Side-chain replacements in a minibinder directed at a Fic-like C-terminal domain

The target was a sequence from a gammaproteobacterial Fic-like C-terminal domain-containing protein: MLTACRTPKKSSEIQDISGIKHRETFQRNYLDYLLKEDLLARTIPEKPKSPMQRYQTTAKGQQLLQGI

The starting design was a 93-residue minibinder: SSFLVRQVYQFGARLIEMGRRRAEKMSDEKEIERLRRELKRRLINLVNRFIREGLIKSSEEMREVKEALLIPLLPVSNALREVIEEKRRRRNQ

Modelled complex:
Amino acid sequence: MLTACRTPKKSSEIQDISGIKHRETFQRNYLDYLLKEDLLARTIPEKPKSPMQRYQTTAKGQQLLQGI
Amino acid sequence: SSFLVRQVYQFGARLIEMGRRRAEKMSDEKEIERLRRELKRRLINLVNRFIREGLIKSSEEMREVKEALLIPLLPVSNALREVIEEKRRRRNQ
């Protein structure tokens, strides 16, 4: 997820990486967590529900990847 | 390749949700902490099984599997901590 989002991705693209077909399960367990922890960031934070919304790995998320 | 990565994410989501449900029924925070450690162990054991059985075919797939392990390990901890904090708030009302 974090590696793929080095380039901005739609939530559906990130969900596809996880293989979780139930959107609410994916959002609750992964997307919301990654946003809350500042590991991903919205590209359009002022419009949370925008159809143009994408998600990009933060500097914090990149540091986490480098630690493995 | 991506099949193994998906297995880790899917298992991770099941562990997070099961852990939250079980922790909500627990009153002892030390019991909840033991649950947290056990769920993390189960997730790590899945990835160790993939390695032991030779299922990971490339260094790229290994990196993706390691990332897939890392991401749910933190939510397992945070989900159970949130249950503990919610129980504390309810006792203080």

The binder met the target with its first and third helices. The first lay against the target's Met1, Ile17 to Gly19 and Arg28 to Tyr30. The third reached the target's N-terminal residues, Leu64, Leu65 and Ile68 at its C-terminal end, and Tyr30, Tyr33 and Lys36. All structures and outcomes described here were predicted by modelling, and none was tested experimentally. Each mutant was built from and compared with the best design so far, the current lead.

The binder bearing Glu67Arg was predicted to bind far worse than the starting design. Glu67, in the third helix, had hydrogen-bonded to the backbone of the target's Met1, Leu2 and Thr3 and to the Thr3 side chain. The mutant could not be placed reliably, plausibly because arginine donates hydrogen bonds where the carboxylate had accepted them.

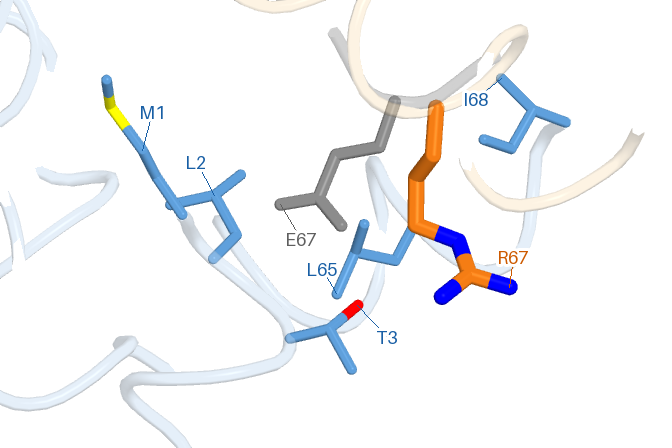
Glu67Arg, laid onto the earlier design's pose near target Met1, Leu2 and Thr3, with the old side chain gray, the new one orange and target residues blue. Only one of the repeated predictions is pictured each time, with dashes for its possible hydrogen bonds; the text counts only contacts that most of the models share.

The Ala13Tyr change seemed to hurt predicted binding severely. This first-helix position kept its backbone hydrogen bond with the target's Tyr30, and the new ring added packing against Ile20, Thr25 and Tyr30. The contacts alone did not explain the loss, although the ring may have been too bulky.

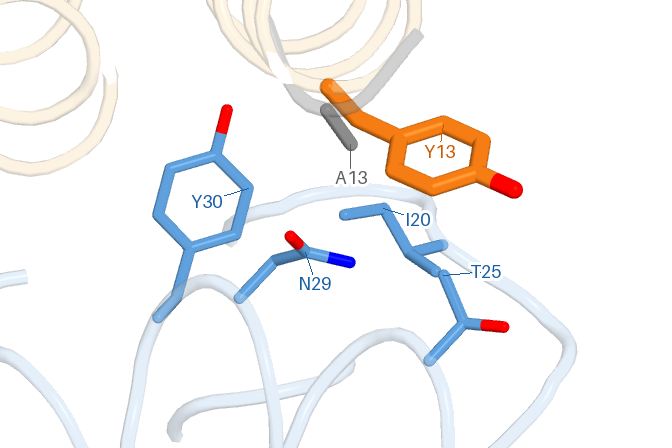
Ala13Tyr beside target Ile20, Thr25, Asn29 and Tyr30.

The modelled interaction of the Tyr9His/Glu17Ile/Ile71Leu mutant lost much strength against the current lead. Tyr9 had packed against the target's Met1, Ile17, Ser18 and Tyr30, Glu17 had paired with its Arg28, and Ile71 had touched its Met1 and Tyr30. No dependable arrangement emerged, and the three effects could not be separated.

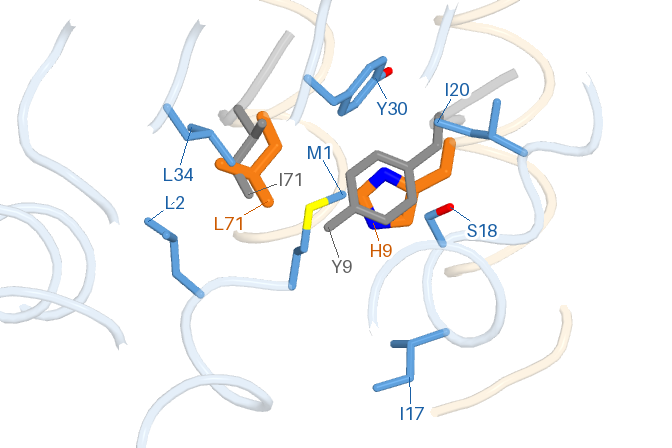
Tyr9His and Ile71Leu near target Met1, Ile17, Ser18 and Tyr30.

Ala13Val/Lys66Leu/Glu67Leu was notable for greatly impairing predicted binding. The binder's Lys66 had only grazed the target's Ile68, whereas leucine at 67 could not reproduce the glutamate's hydrogen bonds. That loss was a likely contributor to the uncertain placement, though the other replacements might have shared in it.

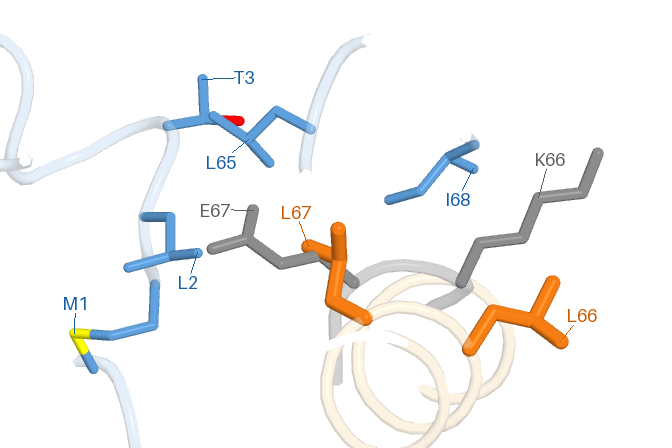
Glu67Leu and Lys66Leu near target Met1, Leu2, Thr3 and Ile68.

The binder bearing Glu17Phe was expected to hold the target about as well as the current lead. Glu17 had formed a salt bridge with the target's Arg28 and a hydrogen bond with Asn29, while phenylalanine made no consistent contact. These polar links therefore appeared dispensable, perhaps because water competes for them.

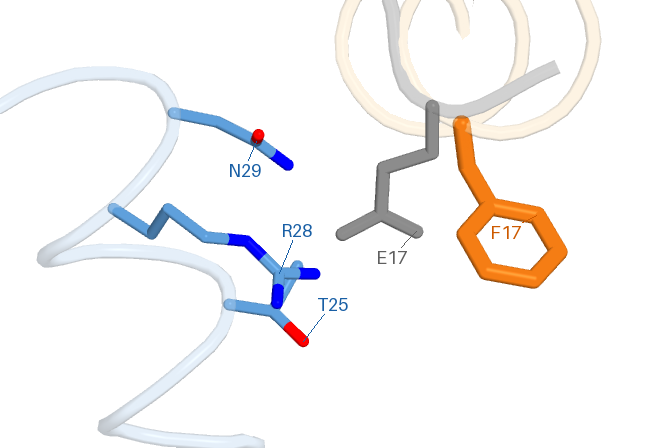
Glu17Phe beside target Thr25, Arg28 and Asn29.

The Ala13Ser/Glu17Asp/Arg63Phe change seemed to help predicted binding, and this mutant became the current lead. The small hydroxyl side chain of Ser13 added a hydrogen bond to the target's Asn29 and packed against Tyr30, while Asp17 preserved the polar links to the target's Arg28 and Asn29. In the third helix, Phe63 rested on the target's hydrophobic Ile68, where arginine had found no lasting partner. No single replacement could be credited.

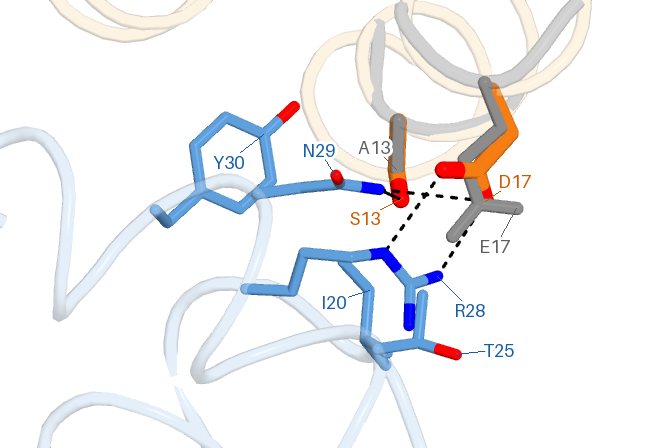
Ala13Ser and Glu17Asp near target Arg28, Asn29 and Tyr30.

The modelled interaction of the Phe63Tyr mutant kept roughly the strength of the current lead. Either ring packed against the target's Ile68, suggesting that the hydroxyl mattered little, and Phe63 was retained.

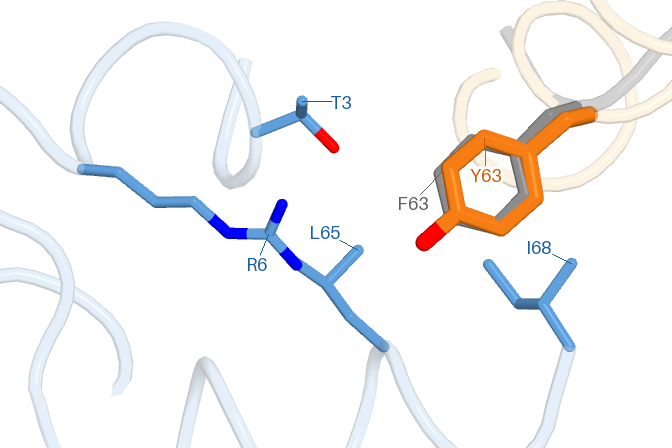
Phe63Tyr beside target Leu65 and Ile68.

Glu67Met was of interest because it sharply weakened predicted binding. The model found no convincing position for the binder. Methionine offers similar reach but no carboxylate, which suggested that the target's N-terminus needed hydrogen-bond acceptors more than a space-filling chain.

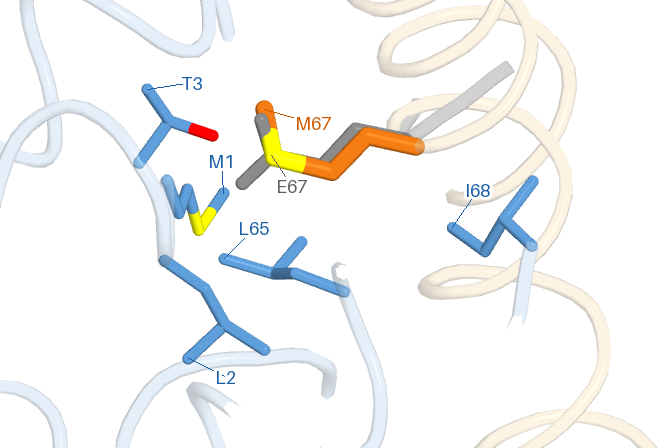
Glu67Met near target Met1, Leu2, Thr3 and Leu65.

The binder bearing Tyr9Ser/Phe63Ile/Pro72Arg was predicted to bind far worse than the current lead. It gave up the broadly packed Tyr9 ring, the aromatic contact with the target's Ile68 and the proline lying against the target's Tyr30. Its placement was unreliable, and any of these replacements could have contributed.

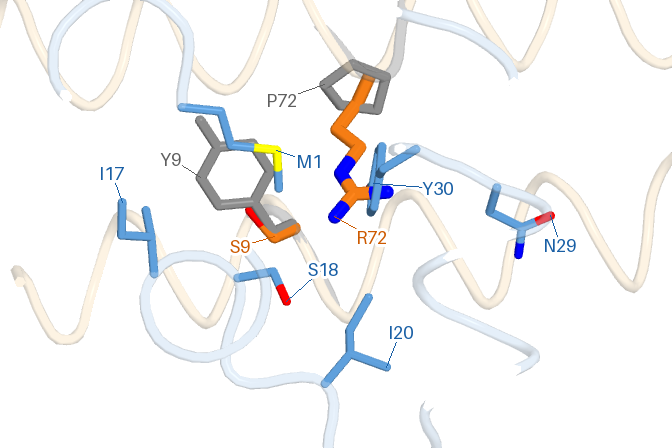
Tyr9Ser and Pro72Arg, laid onto the earlier design's pose near target Met1, Ser18 and Tyr30.

The Lys66Arg/Glu67Asn/Leu70Val change seemed to hurt predicted binding badly. Val70 still touched the target's Leu64, and Arg66 had no regular partner. The shorter, neutral Asn67 packed against the target's Leu65 but lost every hydrogen bond to the N-terminus. This was a likely cause, although the binder's Phe63 also left the target's Ile68.

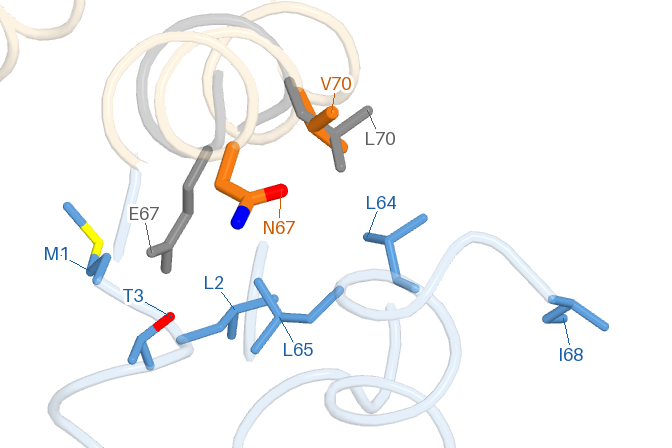
Glu67Asn and Leu70Val near target Met1, Thr3, Leu64 and Leu65.

The modelled interaction of the Tyr9His mutant lost much strength against the current lead, and no trustworthy complex emerged. The smaller imidazole presumably could not match the reach and packing of tyrosine between the target's Met1 and Tyr30. This replacement might alone have accounted for the earlier Tyr9His/Glu17Ile/Ile71Leu result.

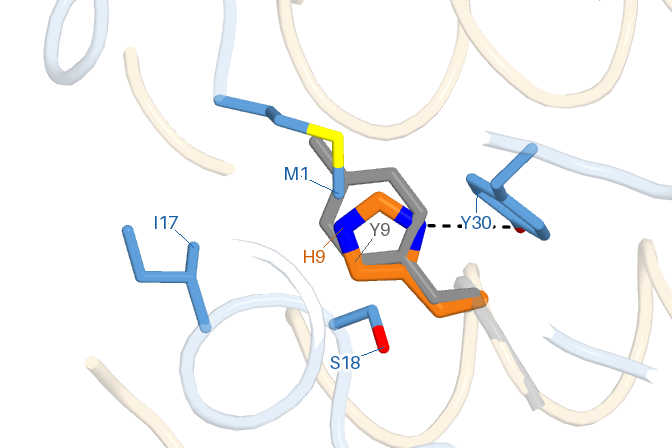
Tyr9His among target Met1, Ile17, Ser18 and Tyr30.

Pro72Asn merited attention because it improved predicted binding, and it joined the current lead. Proline had only packed against the target's Tyr30, whereas asparagine also hydrogen-bonded to it. Removing a helical proline may have eased the backbone as well. Elsewhere, the binder's Ile16 gained contact with the target's Tyr30 and its Arg20 with Arg28 and Asn29, while its Tyr9 lost the hydrogen bond to the target's Met1.

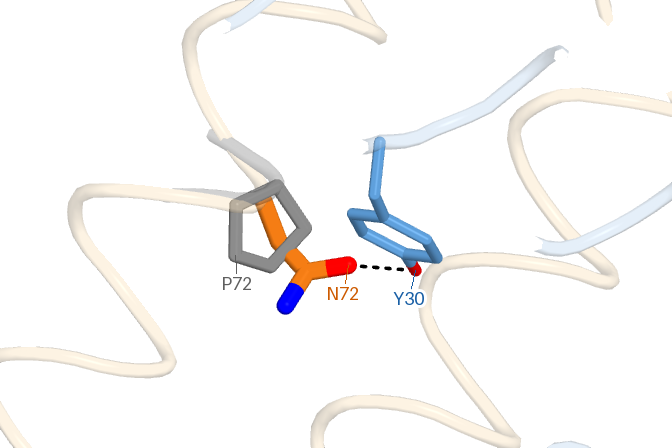
Pro72Asn beside target Tyr30.

The binder bearing Ser13Asp was expected to bind about as well as the current lead. Aspartate kept the hydrogen bonds with the target's Asn29 and Tyr30 and added packing against its Ile20. Either compact polar residue appeared to fit, and serine stayed.

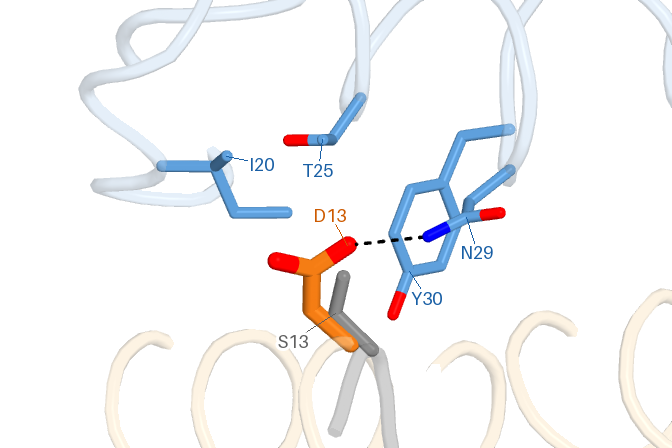
Ser13Asp beside target Ile20, Asn29 and Tyr30.

The Asn72Tyr change seemed to hurt predicted binding greatly, leaving the binder without a credible placement. Both proline and asparagine had fitted against the target's Tyr30, so the much larger ring probably crowded this part of the interface.

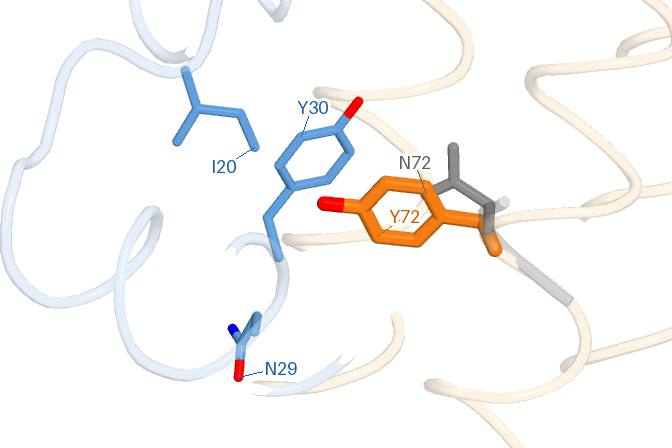
Asn72Tyr near target Ile20, Asn29 and Tyr30.

The modelled interaction of the Glu82Asp mutant kept about the strength of the current lead. Further along the third helix, the shorter acid preserved the salt bridge with the target's Lys36 and the hydrogen bond with Tyr33, losing the packing against that ring. Length seemed unimportant here, and Glu82 remained.

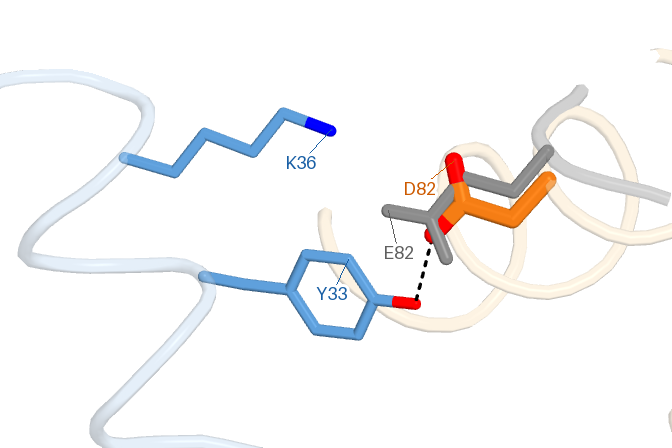
Glu82Asp beside target Tyr33 and Lys36.

Gly12Ser/Ile16Leu/Glu67Leu was noteworthy for severely impairing predicted binding. The binder's Gly12 had only brushed the target's Tyr30, and its Ile16 had packed against Asn29 and Tyr30. The mutant could not be positioned with confidence, consistent with the other losses of Glu67, although the two first-helix replacements were never examined separately.

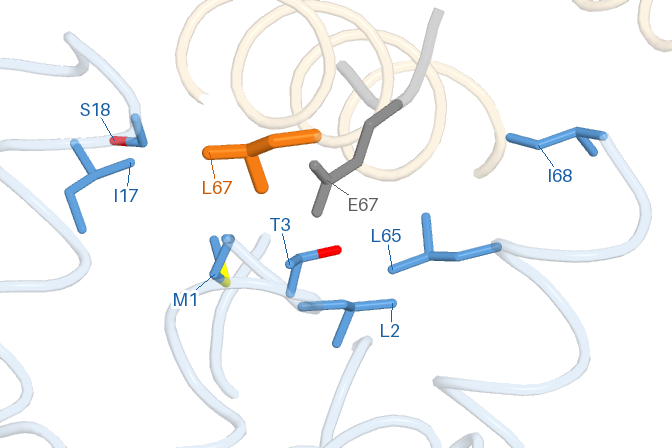
Glu67Leu near target Met1, Leu2, Thr3 and Leu65.

The binder bearing Ile71Leu was predicted to bind better than the current lead and replaced it. Both isomers packed against the target's Met1 and Leu2. The binder's Gln10 regained packing against the target's Gly19, while its Arg20 lost contacts with Arg28, Asn29 and Tyr33. These shifts did not clearly explain the gain, but leucine's shape or greater helix propensity may have helped. The replacement had previously appeared only alongside Tyr9His, which could have masked any benefit.

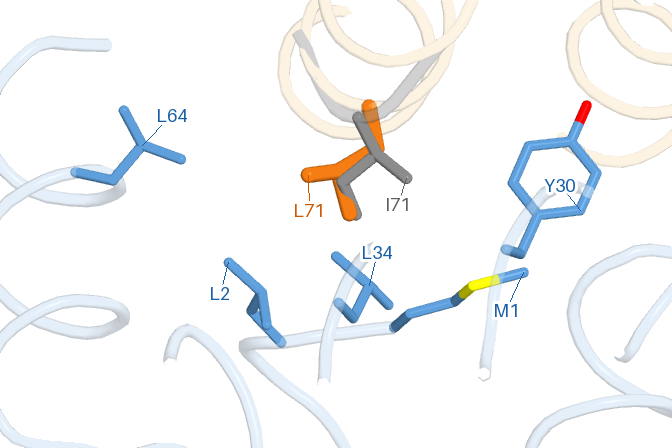
Ile71Leu among target Met1, Leu2, Tyr30 and Leu34.

The best design overall carried Ala13Ser/Glu17Asp/Arg63Phe/Ile71Leu/Pro72Asn. Its interface was modelled with confidence, and it was predicted to bind far better than the starting design.

Its sequence was: SSFLVRQVYQFGSRLIDMGRRRAEKMSDEKEIERLRRELKRRLINLVNRFIREGLIKSSEEMFEVKEALLLNLLPVSNALREVIEEKRRRRNQ

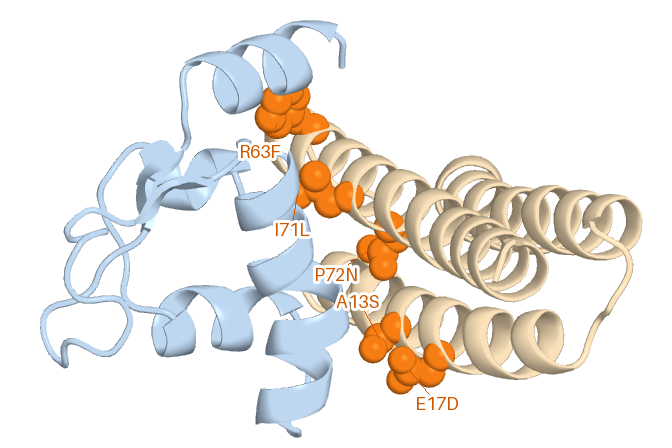
The whole final complex, with the target pale blue, the binder pale orange and side chains differing from the start as orange spheres.

Taken together, the predictions favored a binder anchored by Glu67, whose carboxylate engaged the target's N-terminal backbone and Thr3, and by Tyr9, which packed between the target's Met1 and Tyr30. Every mutant that altered either was computed to bind far worse. Around the target's Asn29 and Tyr30, the models favored compact polar side chains, with serine or aspartate at binder position 13 and asparagine at 72. Leucine was preferred to isoleucine at 71, against the target's Met1 and Leu2, and either phenylalanine or tyrosine served at 63, against its Ile68. The binder's acids were more forgiving at 17, where the salt bridge could be lost, and at 82, where the chain could be shortened. The predictions argued against tyrosine at 13 or 72, a smaller side chain at 9, and any trade of Glu67 for a basic or neutral residue.